# A helical minibinder against a YfiR family protein

The target is a YfiR family protein from Campylobacterota, and the sequence used may cover just one domain of it. Its site is formed mainly by helices, with a short stretch of strand alongside, and combines nonpolar side chains with several lysines and an arginine.

Target sequence: MLKTILLVLLLLTSLNAYESEDKLKVVIIGKVAKYITYQNAKKSDYFIITVLKNPFETLFDDIYSDKTIKSKPVKINYINTIDALEFTHILYIPEVSSKDLSRILHKTQHSNILTISDARGFAQRGGVMQLYFVSQKLKIKINTYSAKLQEINIQPTLLRIADVVKGEK

Starting binder, 68 residues: ESFDELLEDVFFGDGDDPEELIRIFEKLKRMRENSGSGDEDNEEIAEAIQLAEFELALFAAEAEEEEE

Modelled complex:
Amino acid sequence: MLKTILLVLLLLTSLNAYESEDKLKVVIIGKVAKYITYQNAKKSDYFIITVLKNPFETLFDDIYSDKTIKSKPVKINYINTIDALEFTHILYIPEVSSKDLSRILHKTQHSNILTISDARGFAQRGGVMQLYFVSQKLKIKINTYSAKLQEINIQPTLLRIADVVKGEK
Amino acid sequence: ESFDELLEDVFFGDGDDPEELIRIFEKLKRMRENSGSGDEDNEEIAEAIQLAEFELALFAAEAEEEEE
């Protein structure tokens, strides 16, 4: 009985710890967006964020339901497979297998998309922007080669606070 | 100014005023130092501090860019 109660408590605390960082991740995605310029601006009435295999419950809707980014109302699209991807400014990619990540990044190359993830090694593996934590401090890592392939420009202001990866191995 | 109001300003505010953000950041740091072992409040305070630090770093980088 006591061991069963302890195991349930451990599961609950694990879920709580995971959720406590999610709000920060979702908010930061919108805040970094203002530092991104899309070189081949596509016509859209919305600033579109697409969330693949959404791990954030309702947070994107809760935070962005009445917000604007770059003077456009925000639209959140949820997809379960990358094959459902439509036009988007930002694509959030969760932790996936190495094979799936390679496929997603190859399919989205040259698409004018800011790819964002908190997956380990995301920026070095060809993603544009990685969110990560060091000693309870939020940091970002940016692959400028990947940004060039996407034909997006990242303002120097954001690069100054980021850990920059230049696309080498 | 209430704790809930500070958190709302950090998470949902536009963050356009660096002096106000510094004030909020310092208040949050004091709250964390004084809160003891309140785990739930400490986690939300820590998140708000991380967000405020990120935004303040952006403001500092913008100021450096203008000097250049």

Every structure and binding outcome here is computed, and none is measured.

The binder's third helix runs along the site, from target Ser20 past Leu24 and Ile28 to Arg160. Its first helix and the following loop meet target Lys23, Lys31 and Ile63. Each trial makes replacements in the reference, the best binder up to that point.

## The third helix and its surroundings

Trial 1. Per the model, Glu65Leu probably enhances recognition of the target. Near the end of the third helix, the glutamate lies against target Pro156 and hydrogen-bonds to Thr157. Leucine gives up that bond but rests on both residues and on Arg160, which suggests that this patch suits a nonpolar side chain. Contacts also shift elsewhere, with binder Glu44 gaining a salt bridge to target Lys23. Leu65 is carried forward.

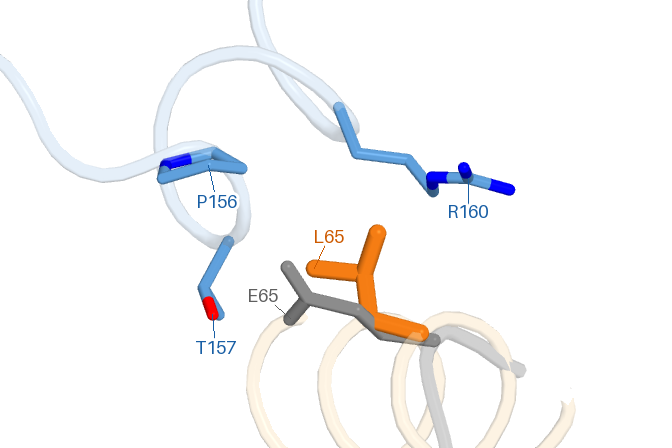
Glu65Leu beside target Pro156, Thr157 and Arg160, with the old binder laid onto the new pose and, as in all close-ups, the old side chain gray, the new one orange and target residues blue. Here and below, any dashes link polar atoms that lie close in one sampled model; the discussion ignores those that don't recur across predictions.

Trial 2. Were the binder to take on Phe25Leu and Glu26Leu, the predicted result would be essentially no change in binding. Both positions are in the second helix, and neither makes lasting contact with the target before or after. The reference stays.

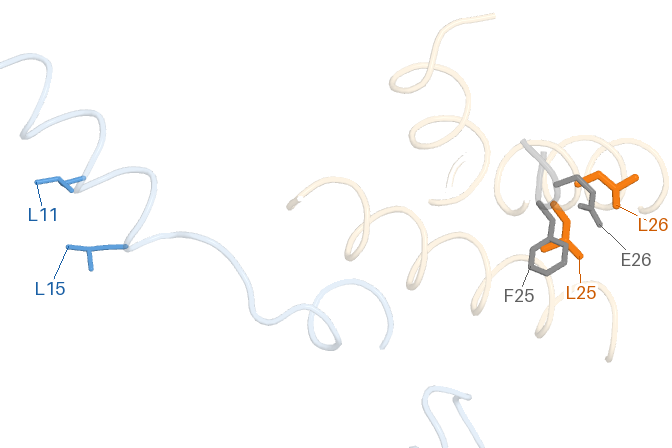
Phe25Leu and Glu26Leu, shown with target Leu11 and Leu15.

Trial 3. The bottom line on Gly15Ile with Glu47Val is improved predicted binding. Loop position 15 stays clear of the target. In the third helix, Glu47 touches target Ser20 and hydrogen-bonds to the backbone of Glu21, whereas valine touches Ser20 and Leu24. Removing an acid from beside an acidic target residue and adding nonpolar contact may help, though the two replacements cannot be separated. Both enter the reference.

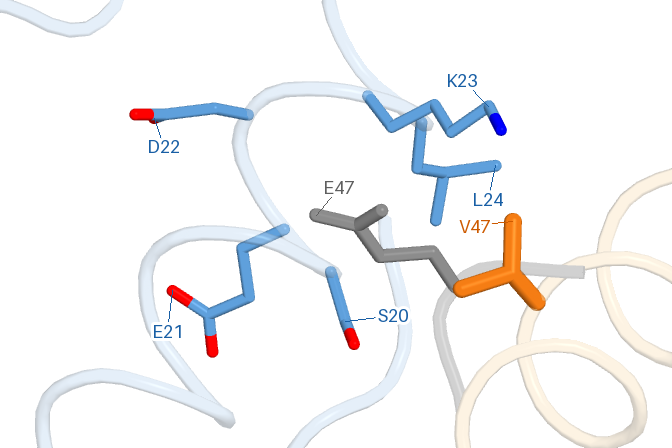
Glu47Val beside target Ser20, Glu21, Asp22, Lys23 and Leu24.

Trial 4. As for Phe11Ile, Ala57Gln, Glu62Gly and Glu68His together, the binder is predicted to end up binding worse. In the first helix, position 11 moves from target Lys23 to Val27, and in the third, Gln57 makes fuller contact with target Ile161. However, Gly62 cannot keep the hydrogen bond to target Thr157, and His68, at the binder's tip, loses the salt bridge to Arg160. Those polar losses may outweigh the gains. None of the replacements is kept.

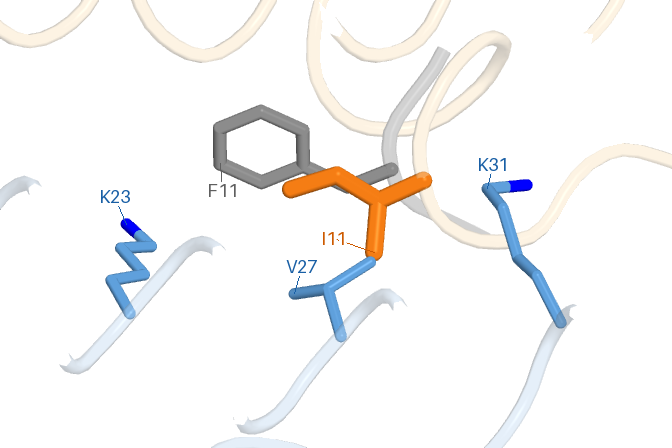
Phe11Ile beside target Lys23, Val27 and Lys31.

## The ends of the third helix

Trial 5. When Glu43Leu and Ala61Asp are introduced into the reference, predicted binding declines sharply. Position 43, early in the helix, touches target Asn16 either way. Ala61 sits against target Thr157 and Arg160, and aspartate trades that fit for a salt bridge to Arg160, while binder Leu51 loses contact with target Ile28 and Lys31. A charged group may be hard to accommodate where alanine fits closely, even with a partner available, but the trial does not isolate this. The pair is dropped.

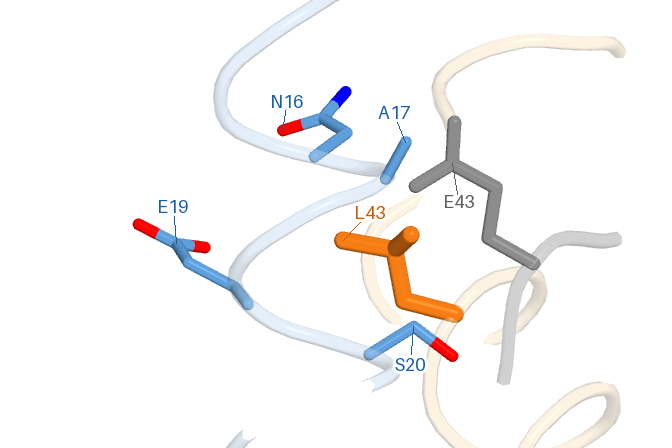
Glu43Leu with target Asn16, Ala17, Glu19 and Ser20.

Trial 6. Per the model, combining Glu43Leu, Gln50Gly, Glu62Asp and Glu68Gln probably impairs recognition. Leu43 shifts from target Asn16 to Glu19 and Ser20, and Asp62 preserves the bond to Thr157. Gly50, in mid-helix, only grazes target Leu24 and loses the glutamine's hydrogen bonds to the backbone of Gln136 and Leu138. Neutral Gln68 gives up the bridge to target Arg160, and binder Glu53 loses its bridge to target Lys137. No single loss can be blamed, and the reference stands.

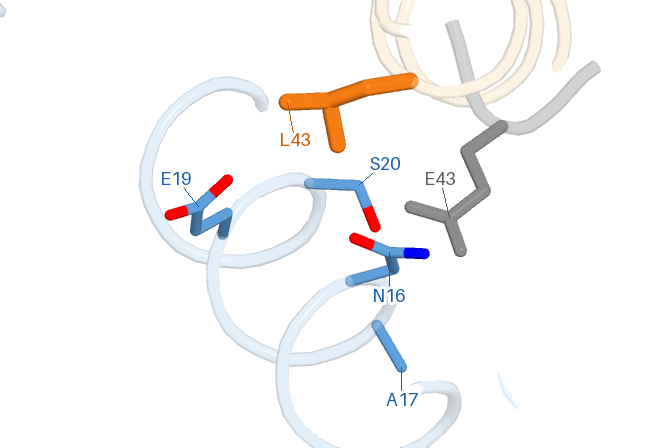
Glu43Leu near target Asn16, Ala17, Glu19 and Ser20.

Trial 7. With Glu43Asp alone, the expected result is no real change in binding. The shorter acid keeps both the charge and the contact with target Asn16, so side-chain length seems to matter little here. It is not adopted.

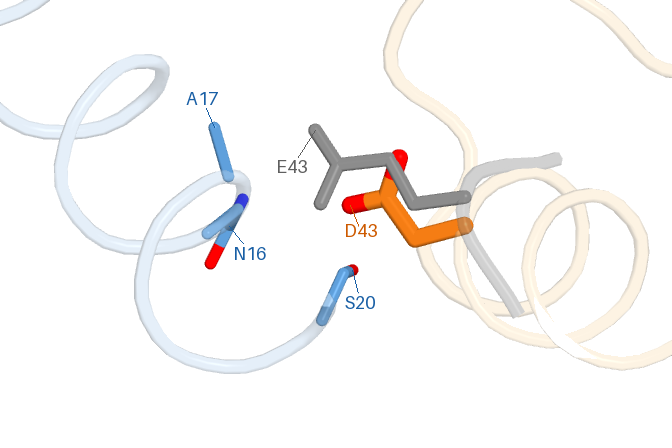
Glu43Asp beside target Asn16, Ala17 and Ser20.

Trial 8. For Glu8Ala, Glu43Phe, Leu51Ile and Glu62Asp, the computed verdict is binding largely unaffected. In the first helix, Ala8 loses only a faint contact with target Lys67. Phe43 still touches target Asn16, and Asp62 still bonds to Thr157. At the middle of the third helix, Ile51 retains target Leu24 and Val27 but lets go of Ile28 and Lys31, suggesting that leucine's full reach is dispensable. The reference is unchanged.

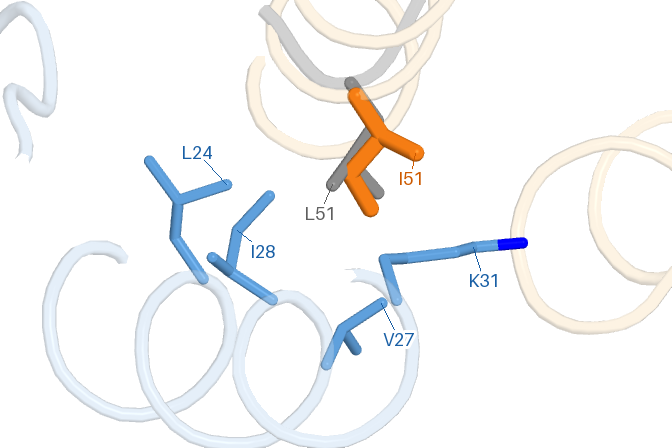
Leu51Ile facing target Leu24, Val27, Ile28 and Lys31.

## The central patch and the Lys23 side

Trial 9. As for Phe54Arg, the binder ends up binding far worse in the prediction. The phenylalanine, midway along the third helix, sits among target Ile28, Ile140 and Ile161. With arginine, the model cannot place the binder reliably, so no new contacts can be described. The likely cause is the cost of putting a charge in such nonpolar surroundings. Phe54 stays.

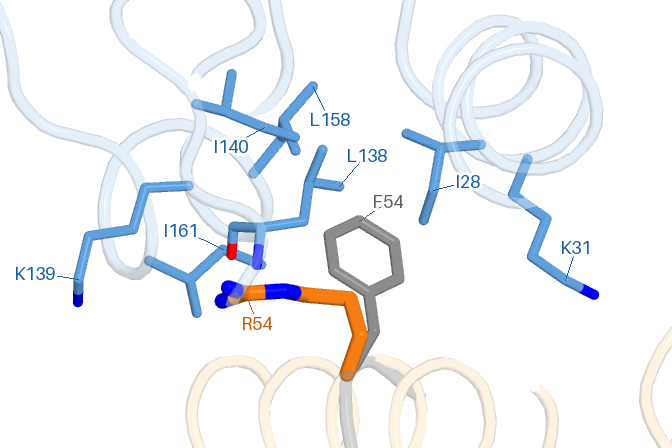
Phe54Arg laid onto the earlier design's pose, with target Ile28, Lys31, Leu138, Lys139, Ile140, Leu158 and Ile161.

Trial 10. When Val47His goes into the reference, modelled binding holds steady. Histidine keeps valine's contacts with target Ser20 and Leu24 and adds hydrogen bonds to Ser20 and the Glu21 backbone. Meanwhile, the backbone of binder Val10 and Phe11 lets go of target Lys31. New bonds at an edge may only repay the water they displace. Val47 is retained.

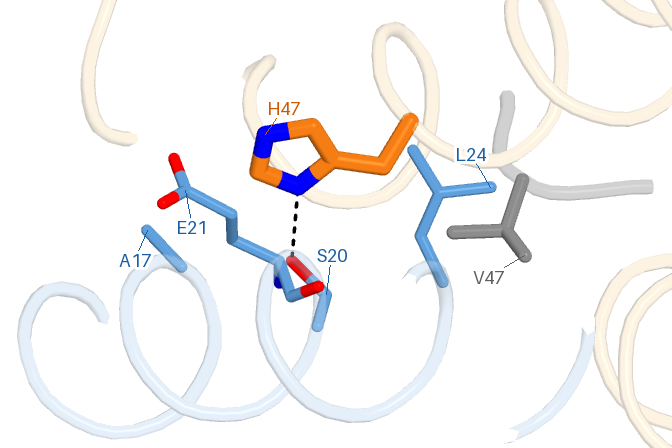
Val47His beside target Ala17, Ser20, Glu21 and Leu24.

Trial 11. Per the model, Glu44Asn probably strengthens recognition. Early in the third helix, a salt bridge to target Lys23 becomes a neutral hydrogen bond. Binder Val47 now also touches that lysine, and binder Phe11 moves from it to target Val27. The contacts do not fully explain the gain, though less negative charge near target Glu19 and Glu21 could contribute. Asn44 joins the reference.

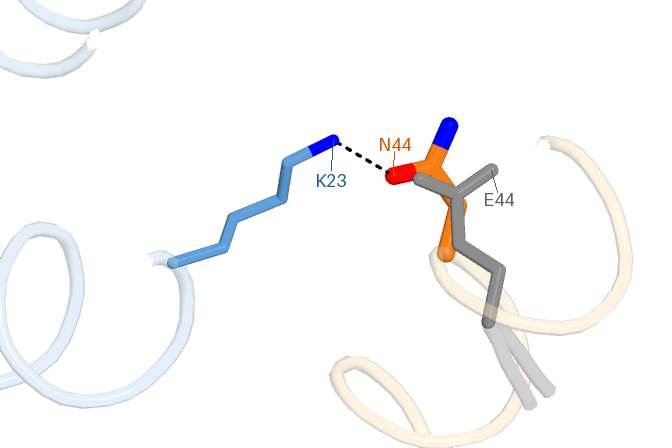
Glu44Asn beside target Lys23.

Trial 12. Were the binder to take on Asp9Phe and Leu51Val, the predicted result would be better binding. Position 9, in the first helix, has no persistent target contact in either form. Val51 touches target Val27 but, in this pose, loses Leu24. Farther along, binder Phe54, Glu55 and Leu58 gain contact with target Val32, Lys31 and Leu158, respectively. A smaller residue may let the helix settle closer, but an indirect effect of Phe9 is also possible. Both are carried forward.

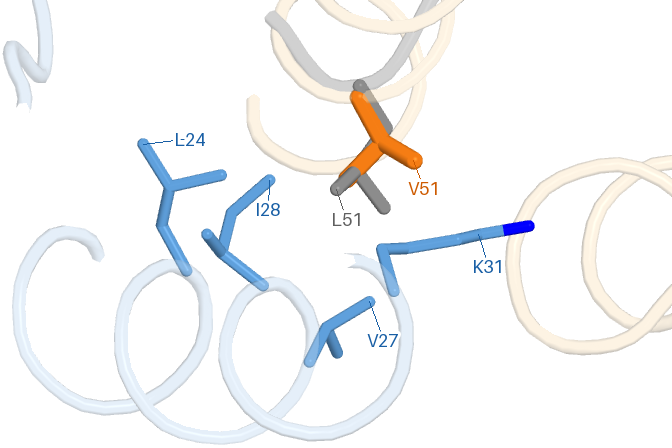
Leu51Val facing target Leu24, Val27, Ile28 and Lys31.

Trial 13. The bottom line on Phe54Ala is much poorer predicted binding. The ring's contacts with target Ile28, Val32, Ile140 and Ile161 all vanish, and binder Val51 comes away from target Val27. Alanine adds no charge, so being nonpolar is evidently not enough: the side chain must also reach the patch. The replacement is discarded.

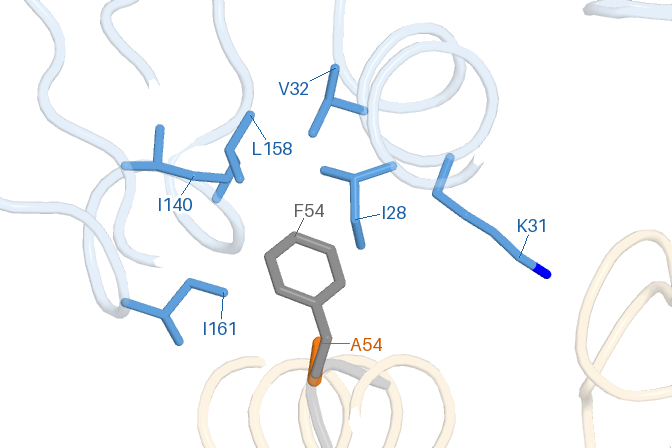
Phe54Ala with target Ile28, Lys31, Val32, Ile140, Leu158 and Ile161.

## The first helix and the length of the third

Trial 14. As for Glu8Asp, Phe12His, Glu43Leu and Gln50Gly, the binder is expected to end up binding better. Asp8 turns a glancing contact with target Lys67 into a salt bridge. His12 keeps phenylalanine's contacts with target Ile63, Tyr64 and Lys67 and adds a hydrogen bond to the Ile63 backbone. Leu43 adds target Glu19 to its contact with Ser20, while Gly50 again gives up the bonds to the target's backbone.

The last two replacements also appear in trial 6, so their effect depends on their company or is outweighed by it. Firmer attachment of the first helix is a plausible, unproven source of the gain. All four enter the reference.

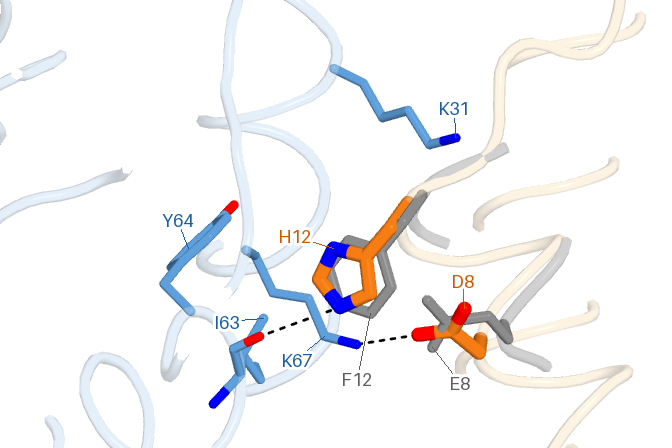
Phe12His and Glu8Asp beside target Lys31, Ile63, Tyr64 and Lys67.

Trial 15. When Asp8Tyr, Asp14Thr, Phe54Val and Glu68Lys are introduced, predicted binding falls steeply. Tyr8 loses the bridge to target Lys67, and binder His12 detaches from target Ile63 and Tyr64. Thr14, in the loop, loses a marginal contact with target Lys34. Val54 keeps only target Ile28, and Lys68 puts a positive charge in place of an acid paired with target Arg160. With both ends and the center affected, the loss cannot be assigned to one position. Nothing is kept.

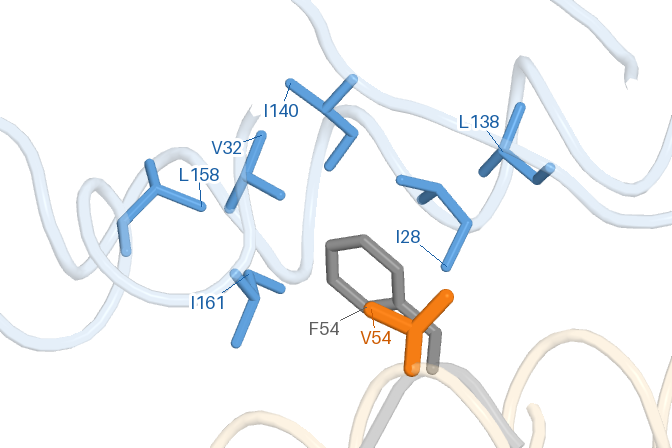
Phe54Val among target Ile28, Val32, Leu138, Ile140, Leu158 and Ile161.

Trial 16. Per the model, Leu43Gln, Glu55Arg, Glu64Asp and Leu65Val together probably impair recognition severely. Gln43 moves from target Glu19 and Ser20 to Asn16. Arg55 replaces a salt bridge to target Lys31 with a nearby positive charge, and binder Gly13 loses its backbone bond to that lysine. Asp64 falls short of bridging to target Arg160, while Val65 keeps Pro156 and swaps Thr157 for Arg160. Repulsion and lost ion pairs are reasonable suspects, though neither is tested alone. The reference stays.

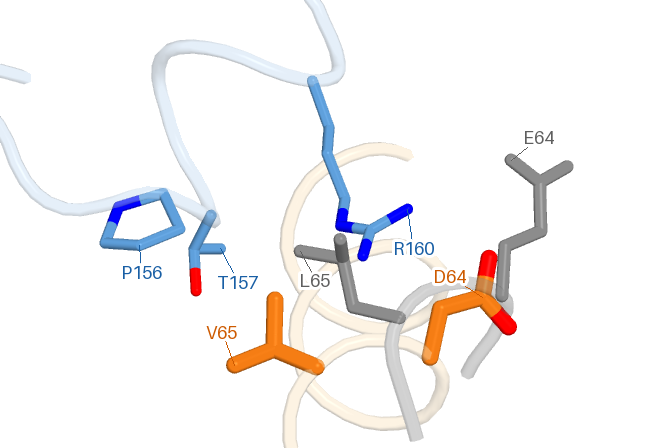
Leu65Val and Glu64Asp beside target Pro156, Thr157 and Arg160.

Trial 17. With Gly50Trp and Glu62Tyr, the predicted result is a loss of binding. Where glycine only skims target Leu24, tryptophan covers Ser20, Glu21, Leu24 and Phe133. Tyr62 touches target Thr157 as glutamate does. However, binder Phe54 loses target Val32 and Leu138, so the added bulk may lift the helix from the central patch. The pair is not adopted.

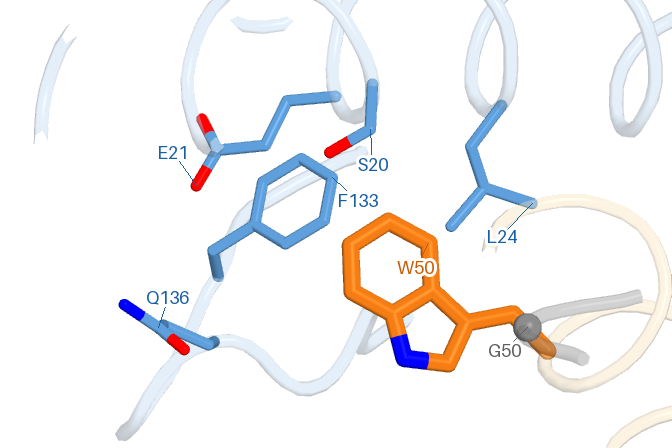
Gly50Trp beside target Ser20, Glu21, Leu24, Phe133 and Gln136.

Trial 18. For Gly36Thr with Phe54Val, the computed verdict is binding about the same. Loop position 36 stays off the target. Val54 holds target Ile28 but gives up Val32, Leu138 and Ile161, and the contacts do not explain why this costs so little. Valine may offer just enough nonpolar reach where alanine does not, or Thr36 may compensate. The result cautions against blaming trial 15 on Val54 alone. The reference keeps Gly36 and Phe54.

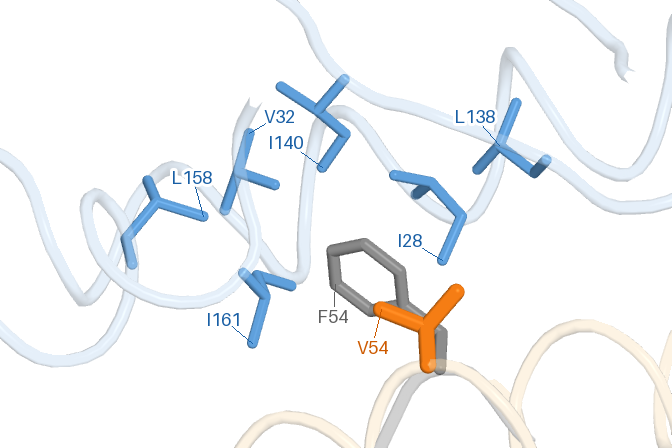
Phe54Val facing target Ile28, Val32, Leu138, Ile140, Leu158 and Ile161.

Trial 19. As for Phe11Glu with Leu43His, the binder is predicted to end up binding far worse. Glu11 still touches target Val27, and gains a salt bridge to Lys23 and a backbone bond to Lys31. His43 keeps target Glu19 and Ser20 and adds hydrogen bonding to the serine. These gains do not account for the outcome. A carboxylate against nonpolar Val27 may be costly, but the replacements are not separated. Both are dropped.

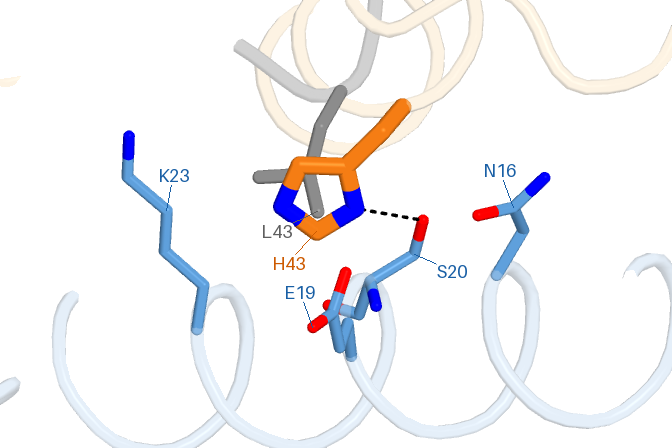
Leu43His beside target Asn16, Glu19, Ser20 and Lys23.

## The complex as a whole

The best design is the reference from trial 14. It carries Glu8Asp, Asp9Phe, Phe12His, Gly15Ile, Glu43Leu, Glu44Asn, Glu47Val, Gln50Gly, Leu51Val and Glu65Leu. It is predicted to bind far better than the start, with a confidently modelled interface.

Final sequence: ESFDELLDFVFHGDIDDPEELIRIFEKLKRMRENSGSGDEDNLNIAVAIGVAEFELALFAAEAELEEE

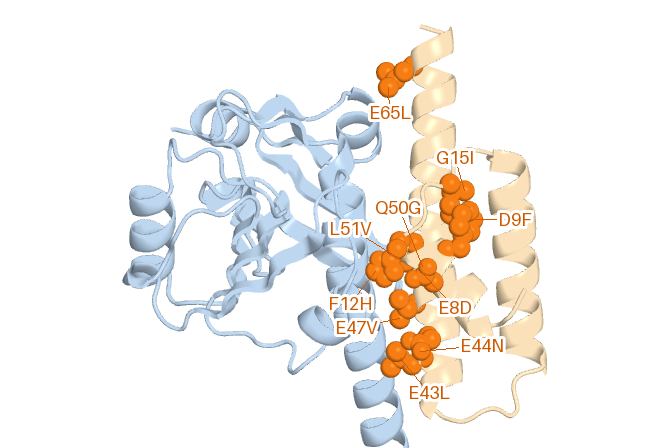
The whole final complex, with the target pale blue, the binder pale orange and side chains that differ from the start as orange spheres.

The predictions favor a nonpolar stripe along the third helix. Binder position 54 needs a hydrophobic side chain that reaches target Ile28. Phenylalanine also covers Val32, Leu138 and Ile161, and valine appears tolerated. Val47 and Val51 cover target Leu24 and Val27, Leu58 meets target Tyr35, Leu158 and Ile161, and Leu65 suits target Pro156 and Thr157.

Around that stripe, the favored design pairs binder Asp8, Glu53 and Glu55 with target Lys67, Lys137 and Lys31, respectively, and binder Glu64 and Glu68 with target Arg160. Opposite target Lys23, neutral Asn44 is preferred to glutamate. The first helix offers Phe11 to target Val27, His12 to Ile63 and Tyr64, and backbone hydrogen bonding to Lys31.

The clearest things to avoid are arginine and alanine at binder position 54. On weaker evidence from combined replacements, the predictions also disfavor acids at 11 or 61, tryptophan at 50, and removing or reversing the acids that face target Lys31 and Arg160. Extra polar contacts alone are no assurance of better predicted binding.